# Nanobody substitutions against HypA

Target, the hydrogenase maturation nickel metallochaperone HypA: MHEAHLMKDFIHKIEQIAVQEKAKKVTSVRVWLGALTNMSSAHFMEHFMQSSVGTIAEGALVETVISTDFLDKNAQNIIIDSLEVDL

Starting nanobody, numbered sequentially along its chain: QVQLVESGGGLVQAGGSLRLSCAASGFTFRITYLWWYRQAPGKEREWVAAIYNGRDNTWYADSVKGRFTISRDNAKNTVYLQMNSLKPEDTAVYYCNVFYRDSDGYLDSYWGQGTQVTVSA

A model of the two together, with the target as the first chain:
Amino acid sequence: MHEAHLMKDFIHKIEQIAVQEKAKKVTSVRVWLGALTNMSSAHFMEHFMQSSVGTIAEGALVETVISTDFLDKNAQNIIIDSLEVDL
Amino acid sequence: QVQLVESGGGLVQAGGSLRLSCAASGFTFRITYLWWYRQAPGKEREWVAAIYNGRDNTWYADSVKGRFTISRDNAKNTVYLQMNSLKPEDTAVYYCNVFYRDSDGYLDSYWGQGTQVTVSA
């Protein structure tokens, strides 16, 4: 699985939501990690911080929830549970 | 000339403390994040801690949380890693680095030379 593609798409999704909400900045992200993504919390946070440089999500706090359900329909996906923003 | 210079490493007994410094100079872009990584002999480089300049946000790998503290002195353009309750497992070369977007928008990085930390039993 291509982690770089998943992270790029994830950051892009965050940017789209932030624009729709007219946010100035994203301050916190809660993310659900599918069991088949093969990402630890630390690994996700490292890649998120790297990929967020220069975007509206730069500097955001990250909270991860890692699924252990390999049969979940979203087992291969990264899902935004919630965003906190500054207006 | 872009430079990241780590210092403060040394030999310390288990349970001891060290304070590492990373001095940054010569960058033409605003450094927003600074990371500490470490690499023990025969192991892959692993992330340790990060700090964001825009807010008082810090992050730590699980293996060091509660023992290490990252901080920044913006006036000196220097980031510190306070390492307490050191264990032999913390023995490694410690590197600081920055990530940035180049003129084409690609993510790139710059690394220091590293400083050795050795923790004896």

All structures and binding outcomes here are computed predictions, and none comes from an assay.

1. Y52K: probably a better binder, by prediction. In CDR2, tyrosine lies against target E58 and G59. Lysine gives up E58 but hydrogen-bonds to the G59 backbone, which may explain the gain, although contacts elsewhere also change. This candidate becomes the working design.

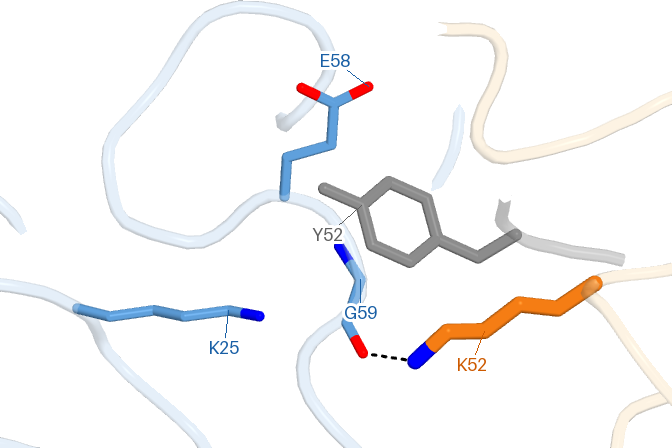
Y52K near target K25, E58 and G59, with the old side chain gray, the new one orange and target residues blue. Each close-up shows one of several predicted models, with close polar atoms joined by dashes; the discussion ignores those that don't recur across predictions.

2. Given W59Y+S109N, the candidate is expected to fall short of the working design. At CDR2 position 59, either ring touches target M45 and M49, while CDR3 position 109 makes no lasting contact. Framework Y37 loses its hydrogen bond to target E46, but neither substitution can be singled out. Both are dropped.

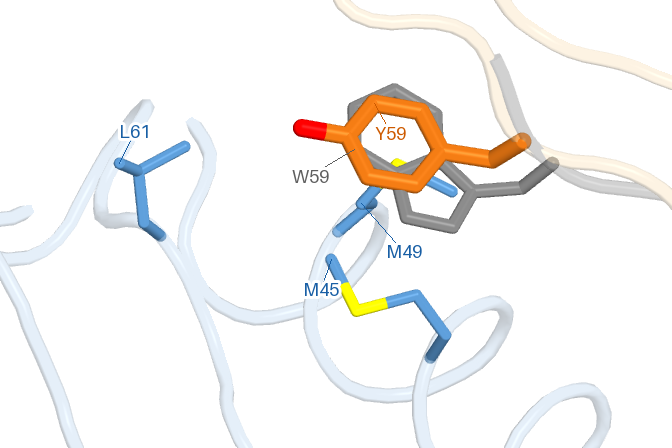
W59Y beside target M45, M49 and L61.

3. The thing to know about Y33W+F99L+R101N+L107I is that it greatly weakens the predicted interaction. No reliable pose emerges. Previously, Y33 in CDR1 touched target M49 and bonded to the G59 backbone, while the three CDR3 residues engaged target Q50, S51 and V53. Any of these changes could be responsible, and none is kept.

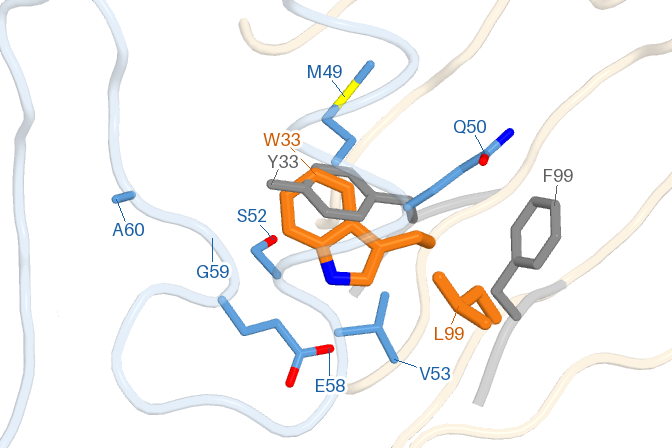
Y33W and F99L laid onto the earlier pose, near target M49, Q50, V53 and G59.

4. What S109N does on its own is reduce predicted binding, so it is set aside. Neither serine nor asparagine holds a target contact. Binder Y37 again loses its bond to target E46, suggesting an indirect effect that the contacts at 109 do not explain.

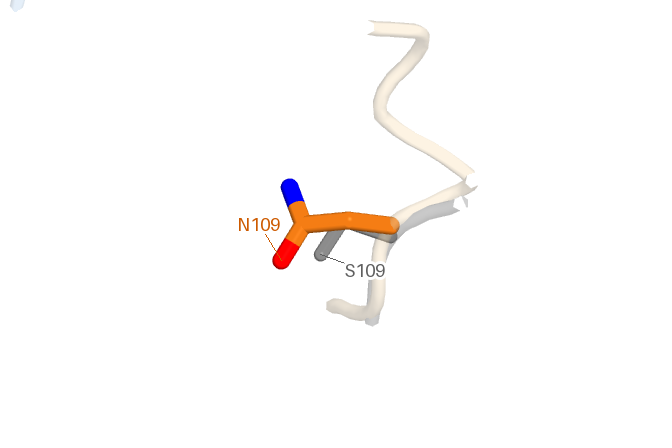
S109N, with no target residue close enough to draw.

5. Introducing T32V+K52Y+W59Y+F99T raises predicted affinity, giving a new working design with a shifted pose. Y59 retains target M45 and M49, adds A60 and L61, and hydrogen-bonds to the G59 and A60 backbone. The restored Y52 bonds to target E58, while V32 in CDR1 trades its own E58 bond for nonpolar contact with V53. Position 99 lets go of target Q50. The wider reach of Y59 is a plausible contributor, but the credit belongs to the set.

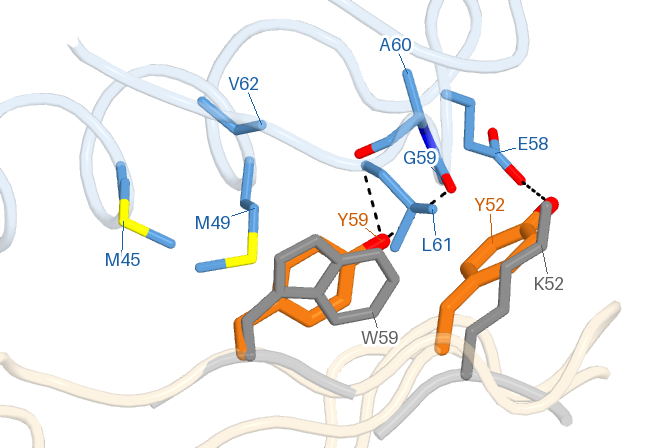
W59Y and K52Y near target M45, M49 and E58 to V62, with the old binder laid onto the new pose.

6. Y33T: probably a much worse binder in the model, and rejected. Tyrosine rests against target M49 and V53 and hydrogen-bonds to the G59 backbone. With threonine, no dependable pose is found. Threonine also carries a hydroxyl, so the likely deficit is the ring's surface and reach.

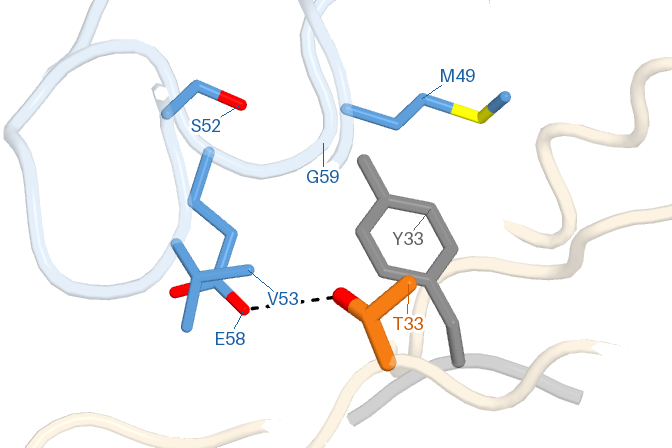
Y33T near target M49, V53 and G59.

7. Given Y52T+Y59E, the candidate is expected to bind far less well than the working design, which stays. The binder cannot be placed with confidence. It loses the ring beside target E58 and the one spanning M45, M49, A60 and L61. Glutamate seems ill suited to that greasy patch, though its effect is not isolated.

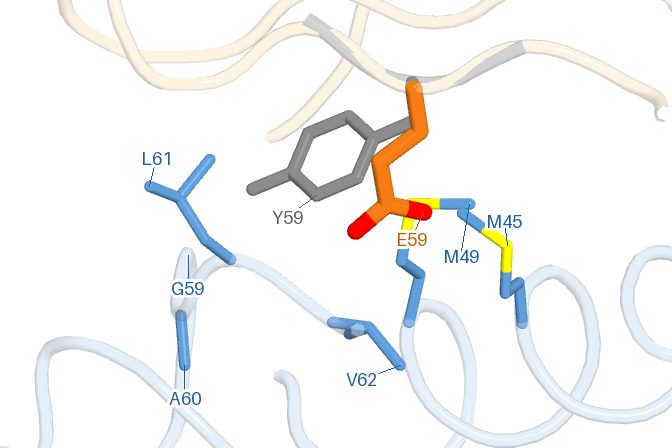
Y59E laid onto the earlier pose, near target M45, M49, A60 and L61.

8. The thing to know about W35S is that it weakens the predicted interaction. This CDR1 tryptophan covers target E46, M49 and Q50 along a helix, whereas serine only grazes M49. The small side chain probably leaves a gap, and binder Y59 also loses contact with M49. W35 stays.

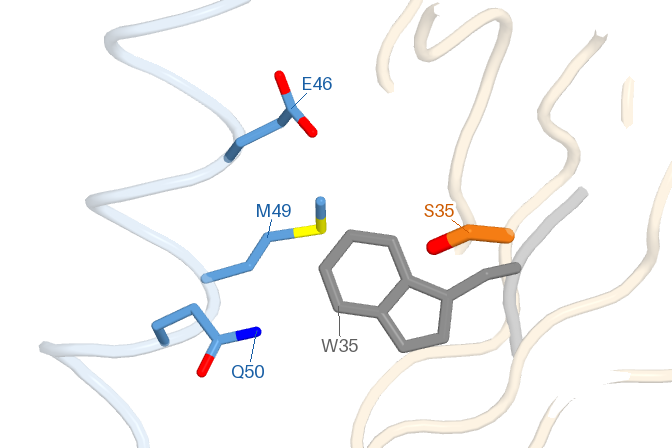
W35S facing target E46, M49 and Q50.

9. What Y52S does is sharply reduce predicted binding, leaving no trustworthy pose. Serine is probably too short to replace tyrosine's hydrogen bond to target E58 or its contact with G59. Lysine served in the earlier pose, so reach may matter more than aromaticity. Y52 is retained.

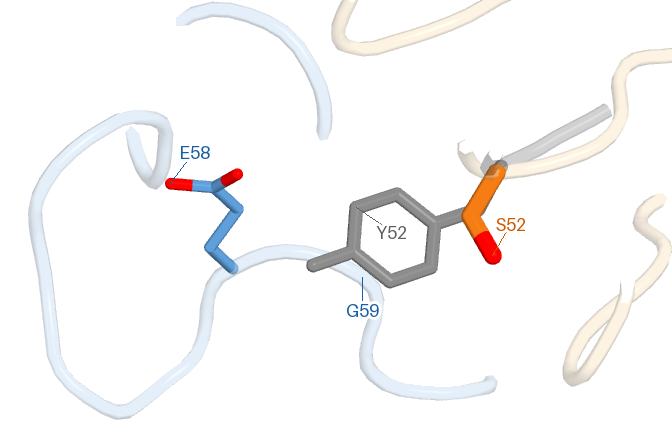
Y52S near target E58 and G59.

10. Introducing Y52F+N57F+Y59W+L107H lowers predicted affinity, and the set is discarded. The binder docks differently, with F52 against target Q20, H107 at target D81 and S82, and W59 without a lasting partner. The CDR2 substitutions remove polar groups that bonded to target E58, G59 and A60, which may be why the old pose is abandoned.

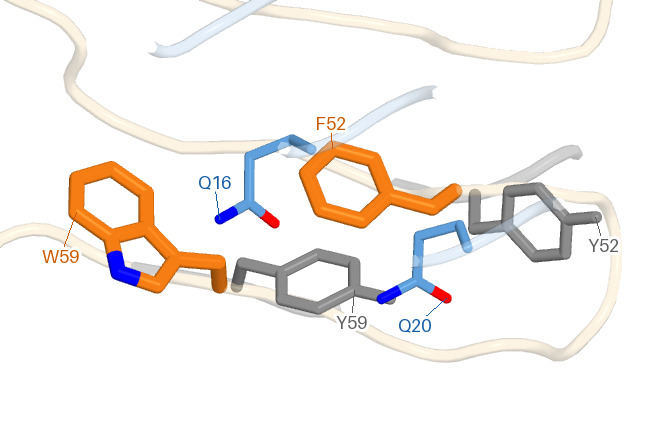
Y59W and Y52F near target Q16 and Q20, with the old binder laid onto the new pose.

11. N57Y: probably a neutral change for predicted binding. This CDR2 position keeps touching target L61 but loses its bond to the G59 backbone, and binder Y59 loses some contacts. New interactions, including a salt bridge from binder R55 to target D86, may compensate. The working design keeps N57.

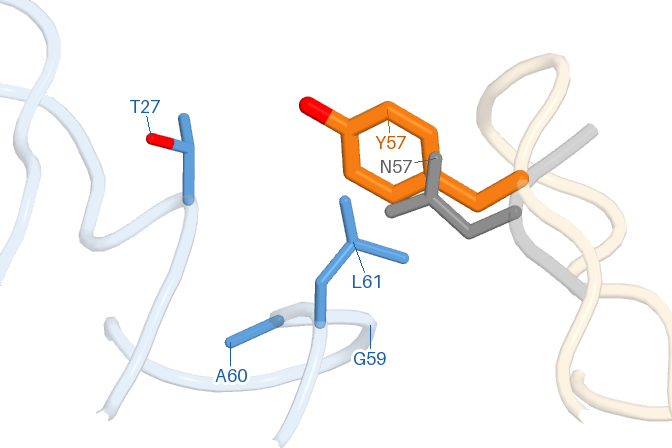
N57Y beside target T27, G59, A60 and L61.

12. Given S109N, the candidate is expected to surpass the working design, and it takes over. Serine had no stable partner, but asparagine now hydrogen-bonds to target Q50, which binder T99 also touches. The same substitution hurt in candidate 4. The shifted pose or the smaller residue at 99 has probably brought Q50 within reach, so a substitution's value depends on its surroundings.

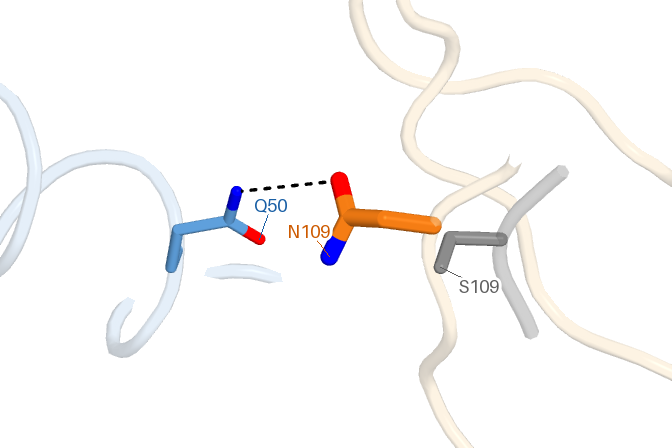
S109N beside target Q50.

13. The thing to know about F29G+L107N is that it strengthens the predicted interaction, and both are carried forward. CDR1 position 29 has no persistent target contact before or after, and position 107 touches target V53 either way. Binder Y33 gains contact with target G59, and R101 with G54. The loops may settle differently, but the substituted residues' own contacts do not explain the gain.

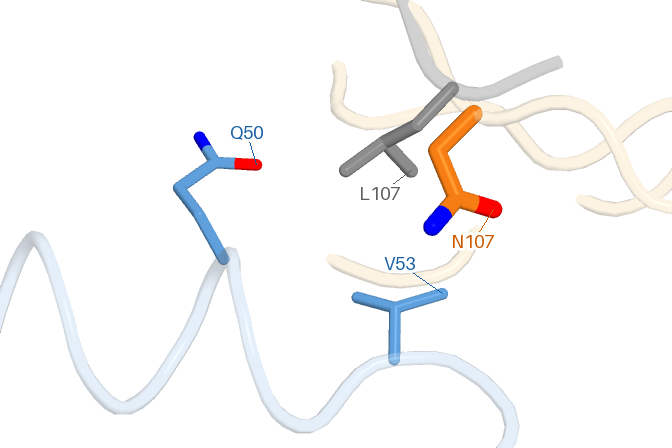
L107N near target Q50 and V53.

14. What Y59L+T99D does is greatly reduce predicted binding, so neither is kept. Leucine retains only target M45, giving up M49, A60, L61 and the backbone bonds. Aspartate touches target Q50 without threonine's hydrogen bond, and binder N109 loses its Q50 bond too. Damage at either site could account for the drop.

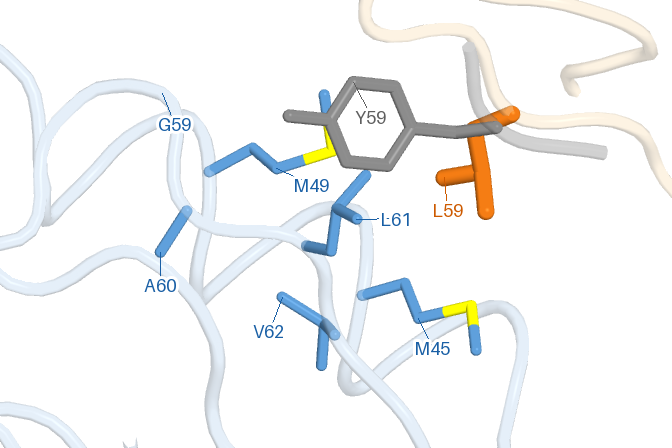
Y59L near target M45, M49 and G59 to V62.

15. Introducing A50L lowers predicted affinity, and alanine stays. This CDR2 alanine just brushes target M49, yet the larger leucine gains no lasting contact. Binder Y33 loses its contact with target G59, and Y59 its bond to that backbone, suggesting that the bulk displaces useful neighbours.

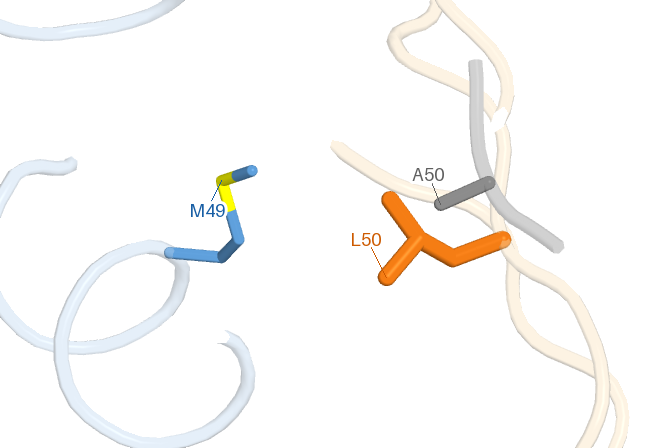
A50L near target M49.

16. Y59M: probably a worse binder, as modelled, and not adopted. Methionine touches target M45, M49, L61 and V62, so nonpolar contact largely survives. It cannot reproduce tyrosine's hydrogen bonds to the target G59 and A60 backbone. This single substitution suggests that a greasy side chain does only part of the job here.

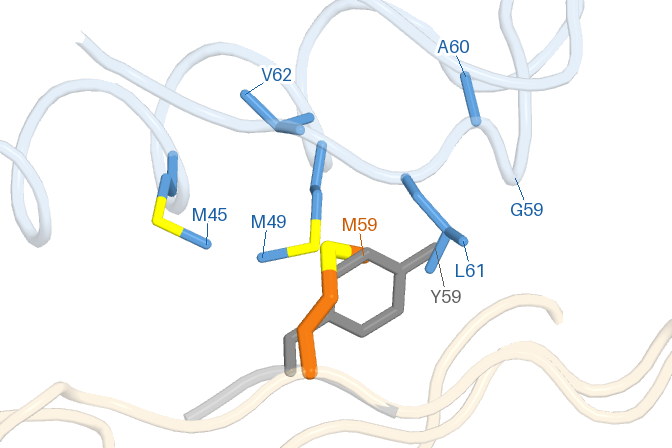
Y59M near target M45, M49 and G59 to V62.

17. Given Y33F+W35T+T99R+N107L, the candidate is expected to fall far short of the working design. F33 keeps target M49 and V53 but has no hydroxyl for the G59 backbone. T35 loses most of tryptophan's helix contact, R99 leaves target Q50 for M49, and L107 still touches V53. Several losses probably add up, and the set is rejected.

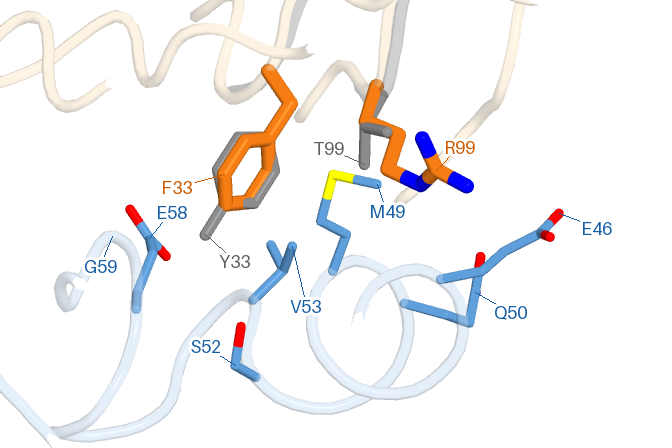
Y33F and T99R near target M49, Q50, V53 and G59.

18. The thing to know about N57A is that it leaves the predicted interaction about as strong as before. Alanine only skims target G59 and L61. Binder R55 leaves target D86 and bonds to the G59 backbone, perhaps standing in for asparagine. Position 57 thus appears tolerant of large and small residues, and N57 remains.

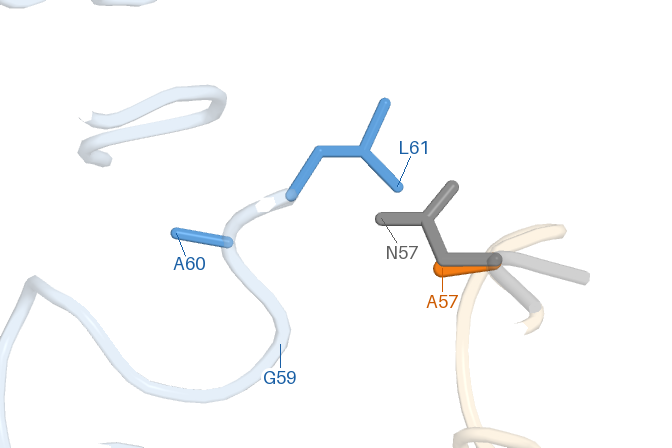
N57A near target G59, A60 and L61.

19. What Y52H does is leave predicted binding roughly as it was. Histidine preserves the hydrogen bond to target E58 and the contact with E58 and G59, so another polar ring seems sufficient. Binder R55 moves from target D86 toward the like-charged K25 with no clear net cost. The working design keeps Y52.

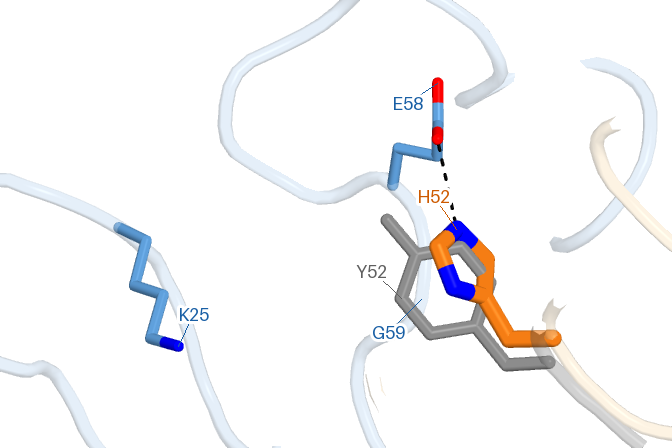
Y52H near target K25, E58 and G59.

The best design overall is candidate 13, which carries F29G+T32V+W59Y+F99T+L107N+S109N relative to the start. It is predicted to bind far better than the starting nanobody, with a confidently modelled interface.

Final sequence: QVQLVESGGGLVQAGGSLRLSCAASGFTGRIVYLWWYRQAPGKEREWVAAIYNGRDNTYYADSVKGRFTISRDNAKNTVYLQMNSLKPEDTAVYYCNVTYRDSDGYNDNYWGQGTQVTVSA

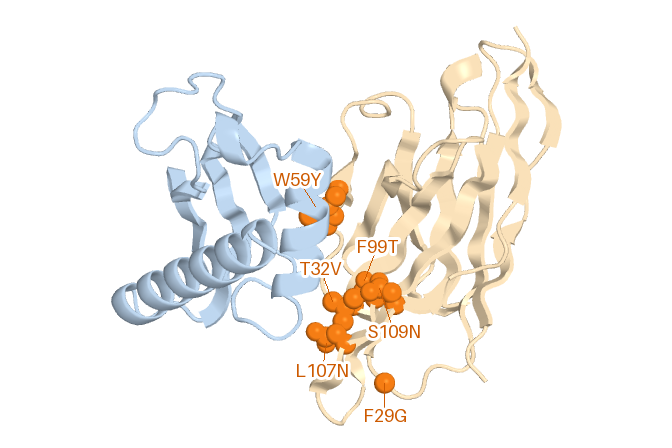
The final complex, with the target pale blue, the binder pale orange and side chains that differ from the start as orange spheres.

Against HypA, the predictions favor aromatic side chains that cover the helix around target M45 and M49 and hydrogen-bond to the loop from E58 to A60. Tyrosine does both at binder positions 33 and 59. Position 52 needs reach and a polar group, with tyrosine or histidine suiting target E58 in the final pose. Position 35 favors a broad tryptophan over the helix, where framework Y37 and W47 also make contact.

Small polar residues at binder 99 and 109 suit target Q50 in that pose, while V32, R101 and N107 lie against target V53. Binder position 57 is permissive, and the salt bridge from R55 to target D86 appears dispensable. The predictions argue against small residues at binder 33, 35 or 52, extra bulk at 50, and a purely nonpolar replacement for Y59.